User: At one edge of this target site, a phenylalanine sits near the end of a strand, directly followed by a lysine and an arginine. I want to learn what a small binder needs there. The target is 9716_t:CDS:1, a protein from Glomeraceae.
Target sequence: MKLAATALTTILYVLATHKDVQRKARDEILRVLGDILTPTIDQQRELKYLNMVIKENLRLYPPKSCILPKTPIAINIYGIHHSPKYWKDPEEFIPGRFENENDEKREQYTWLTFGSGTRTCLGNNFSLIQQRVMLCALLRKYEVSLPADSIHQDKLHLDHFNSTLTRIQSLHLIFKRRTE
Starting binder: DKKAILTIEPDPADGKVNIEVEAKNVNFDEEEKEDYIELILALILFMVDDMSDEEYEEAKKYLKDIFDKASN

Predicted starting complex, target first:
């Protein structure tokens, strides 16, 4: 288990707390994949909304809070991603931020989950492929929701052990099998 | 009404993941049990980097027991 497990956990949380987002992602999965359960690389590129959901989740909940380069200056990924200087309504989960390449230059320097640059669209990041494949299978057959008594109703409660790592406090998720 | 509650606690510092499953008062048929077991095993495989075949089969047996006991 590594940063991919944390990323999957946070994306399940945002889907559980944003049912309109979950529905729209599922509708896209069904439309693009039809009866195919595991998306091809080309189909993964066609999952535009799901990719926006994944990217917005990684903005809001980067698995690493900070990158420590060889210089004495630490890059505060979490701080940049949550700054109203760079992101409008930074605490809101808004996949649509990435719909149009309107702010492509801003994203190059302000979306730092995988470091600086534009490599987020490349299929060579195994973690993104794993998330897409898992979500395609999961969202087709299950509805994910948050228990009514969850401590995470208003926000996801996180612990930051050190400058680089994030731990999620106990998260209970309901998985309801869809009847079809 | 047919649901399972998963508690997921990944710890990136330890490389450990604590996954707990609760199936509530539902009479699952065999297809439903197989579907939930498949889901949970897929999540475990995603979250656990080095699971041996023996660990996988042990987890599968554990999950079967949980869902068998959830039914009347």
């Amino acid at each position: 288990m590594k940063l991919a497990a944390t990323a999957l956990t946070t994306i399940l949380y945002v889907l559980a707390t944003h049912k309109d987002v979950q529905r729209k992602a599922r509708d896209e999965i069904l439309r693009v994949l039809g009866d195919i359960l595991t998306p091809t690389i080309d189909q993964q590129r066609e999952l535009k909304y799901l990719n926006m959901v994944i990217k917005e989740n990684l903005r809001l909940y980067p698995p690493k809070s900070c990158i420590l380069p060889k210089t004495p200056i630490a890059i505060n990924i979490y701080g940049i991603h949550h700054s109203p200087k760079y992101w409008k309504d930074p605490e809101e989960f808004i996949p649509g931020r990435f719909e149009n390449e309107n702010d492509e230059k801003r994203e190059q320097y302000t979306w730092l989950t995988f470091g600086s640059g534009t490599r987020t669209c490349l299929g060579n990041n195994f973690s993104l492929i794993q998330q897409r494949v898992m979500l395609c299978a999961l969202l087709r057959k299950y509805e994910v929701s948050l228990p009514a008594d969850s401590i995470h109703q208003d926000k996801l409660h996180l612990d930051h052990f050190n400058s680089t790592l994030t731990r999620i406090q106990s998260l209970h998720l309901i998985f309801k099998r869809r009847t079809e | 009404d047919k649901k399972a509650i998963l508690t997921i606690e990944p710890d990136p510092a330890d490389g450990k993941v604590n996954i707990e499953v609760e199936a509530k008062n539902v009479n699952f048929d065999e297809e439903e049990k197989e579907d939930y077991i498949e889901l949970i095993l897929a999540l475990i495989l995603f979250m656990v980097d080095d699971m041996s075949d023996e660990e996988y089969e042990e987890a599968k047996k554990y999950l079967k027991d949980i869902f068998d006991k959830a039914s009347n």

Model: Those three are F175, K176 and R177 of the target. The binder's strand 1 pairs with the target strands holding I168 and F175, while its helix 1 lies over target residues such as M134, L138 and Y142. Structures and changes in binding alike are a computational model's predictions, not observations. Each candidate modifies the best design so far and replaces it only if it comes out ahead.

User: Start with A4L, L39Q and D49A. A4 is in strand 1, L39 in helix 1 and D49 in a loop.

Model: This candidate comes out far behind in the prediction. In the starting design, A4 pairs backbone to backbone with F175, L39 packs against L138, Y142 and F175, and D49 forms a salt bridge with K2. With the substitutions, the model cannot place the binder reliably. Polar Q39 probably suits that greasy patch poorly, but the three changes can't be separated.

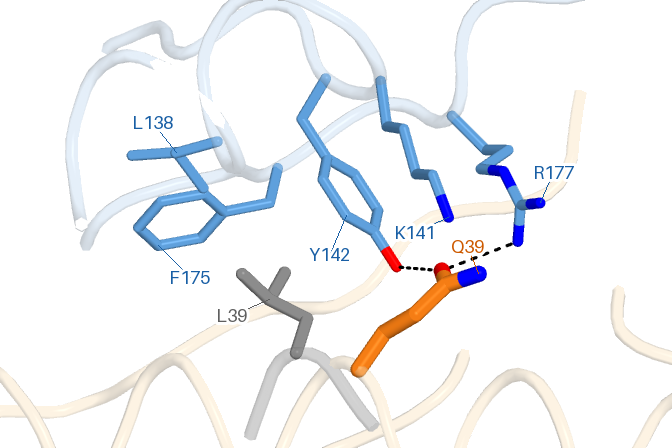
Close-up of L39Q, with the old side chain gray, the new one orange and target residues L138, Y142 and F175 among those in blue. The close-ups each come from a single predicted structure, whose polar contacts are dashed; some don't hold up in repeat predictions, and the text doesn't count them.

User: Next, P10L in strand 1, with I40L and M47L in helix 1.

Model: The model strongly favors this candidate, which is predicted to boost binding by a large margin and becomes the best design so far. P10 only packs on T9. L10 instead packs on T6 and I168 and adds a backbone hydrogen bond with I168. L47 keeps M47's contacts with A5 and L8, and residue 40 has no steady target contact either way. A likely reason is that leucine, unlike proline, leaves the backbone free to pair, though the trio was tested together.

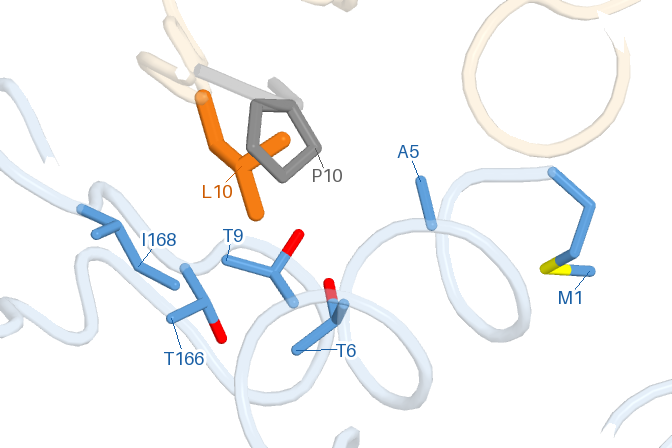
Close-up of P10L beside target residues T6, T9 and I168.

User: Now L6K and E9D in strand 1, plus E32D in helix 1.

Model: Much less likely to bind, by the model. L6 pairs with L173 through its backbone and rests its side chain on F175; E9 and E32 make only light contacts, with I168 and S170 and with R177. The new interface can't be read with confidence. K6 probably costs the most obvious contact, since it sets a charge against an aromatic ring, but the other two changes may contribute.

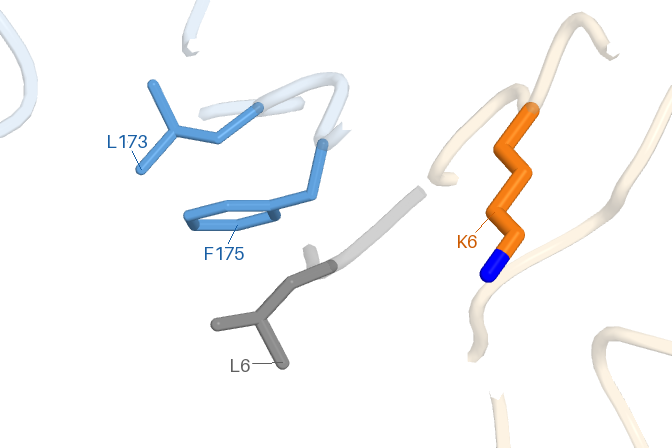
Close-up of L6K, laid onto the earlier design's pose, near target residues L173 and F175.

User: What about D49P alone, in the loop after helix 1?

Model: On its own, this substitution is predicted to diminish binding greatly. Yet the contacts hardly explain it: P49 still packs on M1, as D49 does in the best design so far, and most of the interface survives. Losing a negative charge near K2 may matter, but that is a guess.

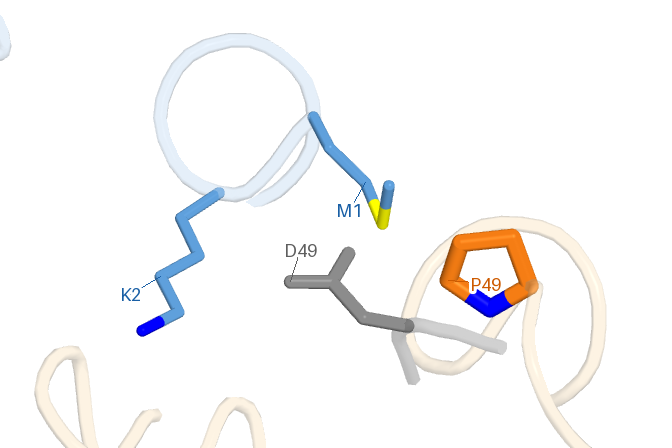
Close-up of D49P with target residues M1 and K2.

User: Try L6E in strand 1, K16F in strand 2 and A42E in helix 1.

Model: The prediction puts this candidate far behind. L6 covers F175, K16 lightly touches K2, and A42 lightly touches M134. None of the replacements has a dependable placement. Two new negative charges near nonpolar target side chains are a plausible problem, with K16F's share unknown.

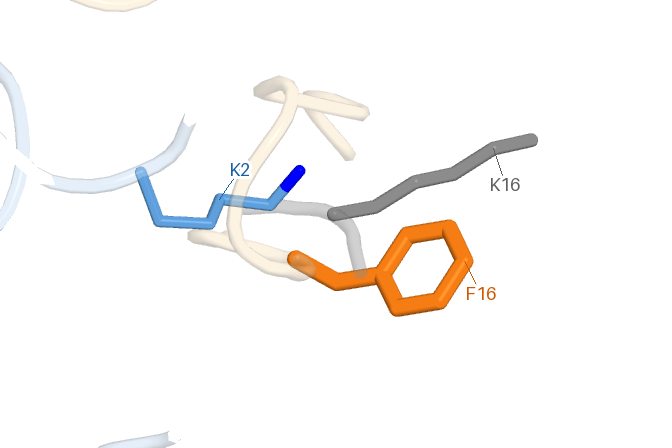
Close-up of K16F, laid onto the earlier design's pose, near target residue K2.

User: Then L10A in strand 1, with E38W and L43I in helix 1.

Model: Binding is predicted to drop sharply. A10 keeps the backbone bond and packing with I168 but loses T6. W38 gains just a light touch on A137, where E38 had no steady contact. I43 holds on to F175 but gives up M134 and L138. The smaller A10 probably fills less of its pocket, though the loss belongs to the whole set.

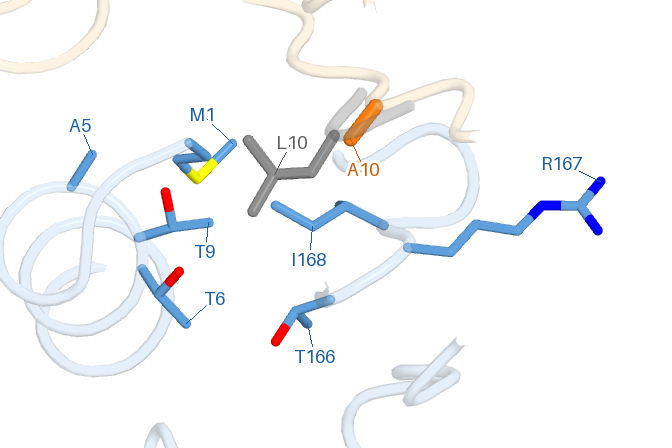
Close-up of L10A among target residues T6, T9 and I168.

User: How about L6E and E9A in strand 1, with F46Y in helix 1?

Model: Far behind again, by the model's reckoning. The binder shifts, and residues 6 and 9 lose their steady target contacts; so do the backbone pairing of A4 with F175 and the salt bridge from D1 to K176. Y46, by contrast, keeps F46's packing on A4, L8, Q130 and M134 and adds A5. Charged E6 is the likelier source of trouble, but the set doesn't prove it.

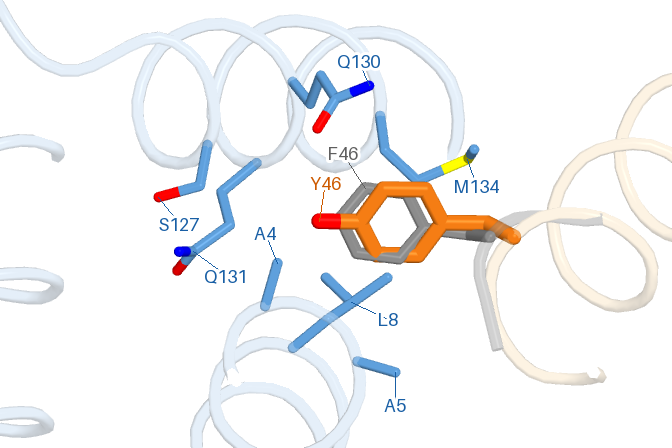
Close-up of F46Y with target residues A4, L8, Q130 and M134.

User: Next, three helix 1 substitutions: D35W, L43Y and L47A.

Model: The model rates this candidate much less likely to bind. D35 forms salt bridges with K141 and R177, L43 packs on M134, L138 and F175, and L47 packs on A5 and L8. No trustworthy arrangement replaces them. W35 cannot supply the negative charge those two basic residues meet, which may be part of the loss.

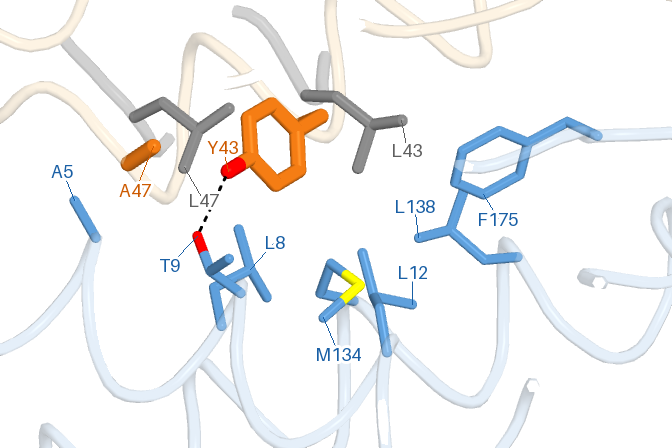
Close-up of L43Y and L47A near target residues A5, L8, M134 and F175.

User: And A4W in strand 1, K16D in strand 2 and D35Y in helix 1?

Model: This one is also predicted to weaken binding severely. A4 pairs with F175 through its backbone, K16 only brushes K2, and D35 bridges K141 and R177. The model gives no reliable view of the new contacts. Bulky W4 may crowd the strand pairing, but the result doesn't single it out.

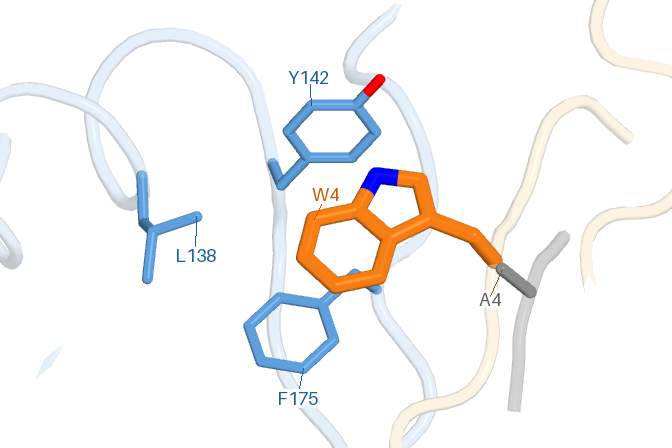
Close-up of A4W near target residues L138, Y142 and F175.

User: What of L6Y in strand 1, K16M in strand 2 and L43E in helix 1?

Model: It comes out far behind in the prediction. L6 and L43 both pack on F175, and L43 also reaches M134 and L138; K16 adds little beyond a light touch on K2. The replacements have no settled pose. E43 would bring a charge into a nonpolar cluster, a likely but unisolated cause.

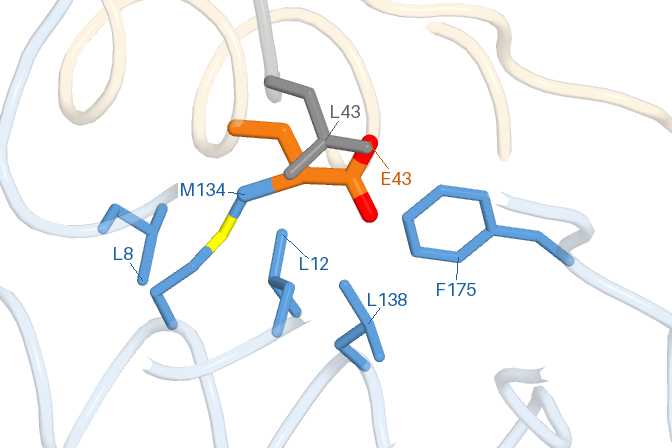
Close-up of L43E among target residues M134, L138 and F175.

User: Let me ask about E32P alone, in helix 1.

Model: This single substitution is enough to make binding far less likely, by the model. E32 only grazes R177, so the lost contact looks too small to account for the drop, and the new pose is uncertain. Proline often disturbs a helix, so the harm may come through the binder's own shape.

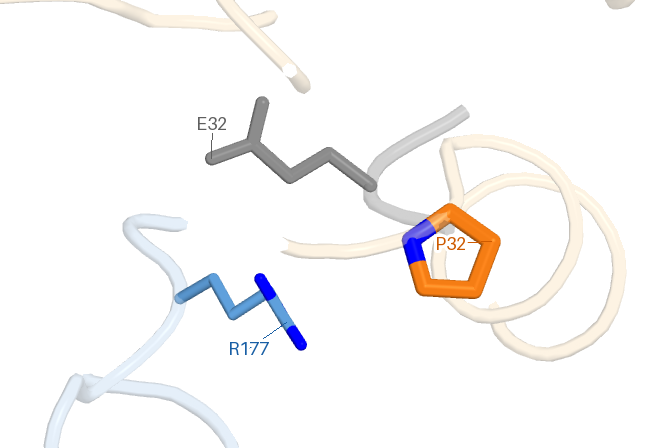
Close-up of E32P, laid onto the earlier design's pose, near target residue R177.

User: Now E32Y, L43P and L47A, all in helix 1.

Model: A large predicted loss. E32 lightly touches R177, L43 covers M134, L138 and F175, and L47 sits on A5 and L8. None of these contacts can be confirmed in the new candidate. With proline at position 43 and a small alanine at 47, the helix probably offers less nonpolar cover, but E32Y is in the mix too.

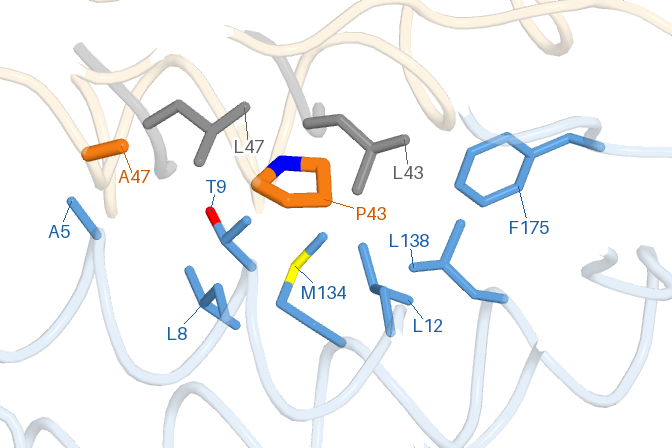
Close-up of L43P and L47A near target residues A5, L8, M134 and F175.

User: Consider L10Q in strand 1, with Y36W and L39V in helix 1.

Model: The candidate falls far behind in the prediction. Q10 loses T6 and I168, including the backbone bond, and packs on R167 instead. W36 keeps Y142 and R177 and gains F175 and K176, but Y36's side-chain hydrogen bond to the backbone of R177 is gone. V39 retains only Y142 of L39's three partners. The shorter V39 plausibly covers less surface; W36's wider packing doesn't rescue the set.

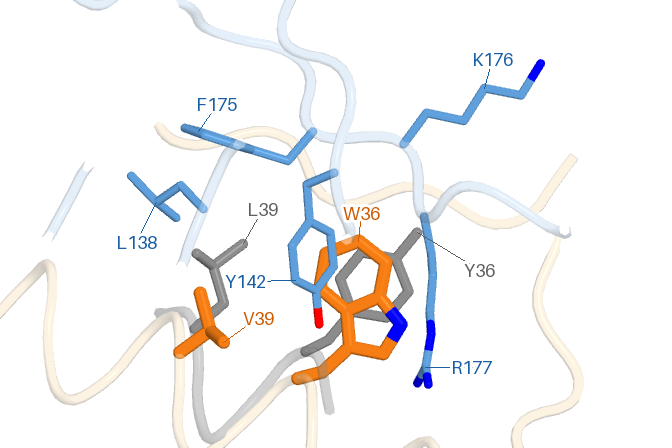
Close-up of Y36W and L39V with target residues Y142, F175 and R177.

User: Then D1W near the start of the chain, K16A in strand 2 and D35T in helix 1.

Model: Binding is predicted to diminish greatly. D1 forms a salt bridge with K176, D35 forms them with K141 and R177, and K16 barely meets K2. The model finds no dependable replacement interface. Removing two negative charges that face basic target residues is a reasonable explanation, though not an isolated one.

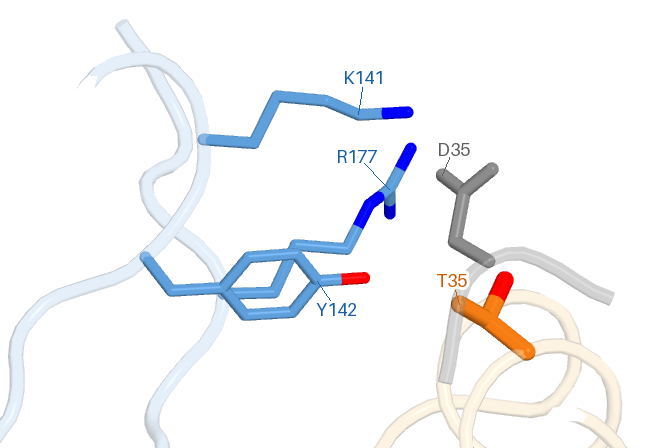
Close-up of D35T, laid onto the earlier design's pose, near target residues K141, Y142 and R177.

User: What about L6H and E9D in strand 1, with L39Y in helix 1?

Model: By the model, much less likely to bind. L6 and L39 both pack on F175, with L39 also covering L138 and Y142, while E9 makes slight contact with I168 and S170. The new placement is unclear. Polar H6 may fit F175 less well than leucine, but the set leaves each share open.

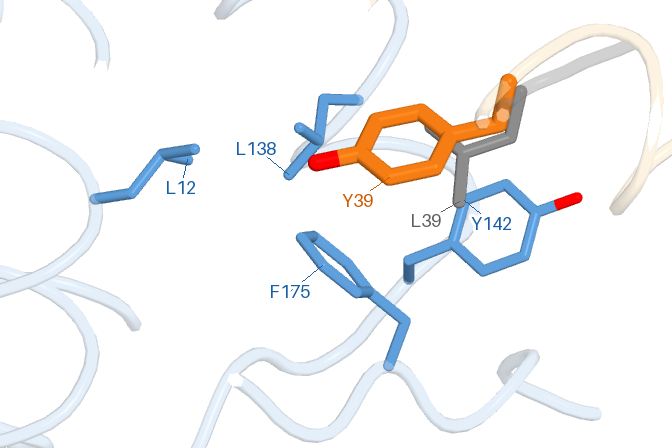
Close-up of L39Y, laid onto the earlier design's pose, near target residues L138, Y142 and F175.

User: And K3Y alone, in strand 1?

Model: This candidate comes out ahead in the prediction, by a clear margin, and becomes the best design so far. K3 packs on I174; Y3 packs on both I174 and K176, and E32 now packs on R177 as well. Tyrosine probably helps by offering a broad aromatic surface without a positive charge beside K176.

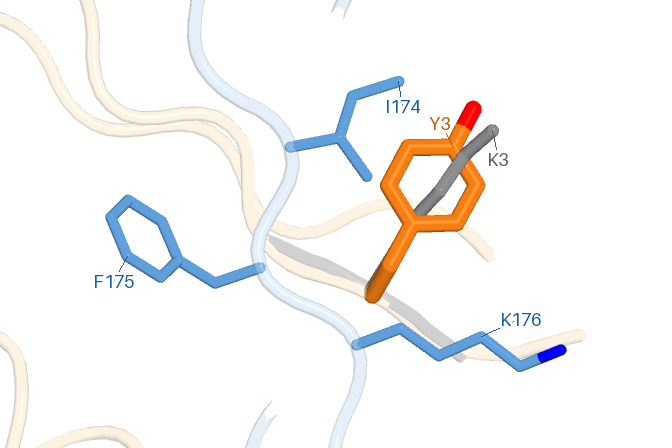
Close-up of K3Y with target residues I174 and K176.

User: Which design stands as the overall best?

Model: The one carrying P10L, I40L, M47L and K3Y, predicted to bind far better than the start.
Final binder: DKYAILTIELDPADGKVNIEVEAKNVNFDEEEKEDYIELLLALILFLVDDMSDEEYEEAKKYLKDIFDKASN

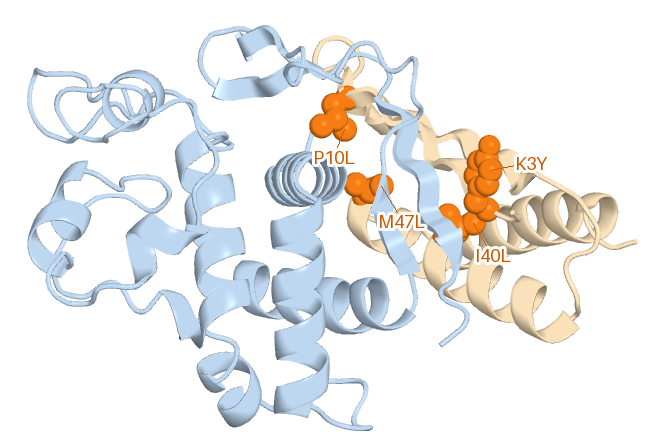
The whole final complex, with the target pale blue, the binder pale orange and the side chains that differ from the start as orange spheres.

User: So what does this target want from a binder?

Model: The predictions favor a strand that pairs with the target's edge and a helix that covers its nonpolar patch.

In the strand, position 6 carries leucine on F175; lysine, glutamate, tyrosine and histidine all fall behind there, always in company. Position 10 favors leucine against T6 and I168, with proline, alanine and glutamine in weaker sets. Position 3 favors tyrosine over lysine, the one gain tested alone.

In the helix, keep leucine at 39 and 43 to cover L138 and F175, and at 47 to meet A5 and L8. Keep an aromatic at 46; tyrosine retains phenylalanine's contacts, but its own effect is unresolved. Y36 both packs and hydrogen-bonds at R177. Aspartates at 1 and 35 answer K176, K141 and R177, and every set replacing either one falls behind.

Avoid proline at 32 and 49, since each is predicted to be costly alone. Be wary of charged side chains facing F175 and of trimming the nonpolar contacts, while remembering that most of these losses come from combined substitutions.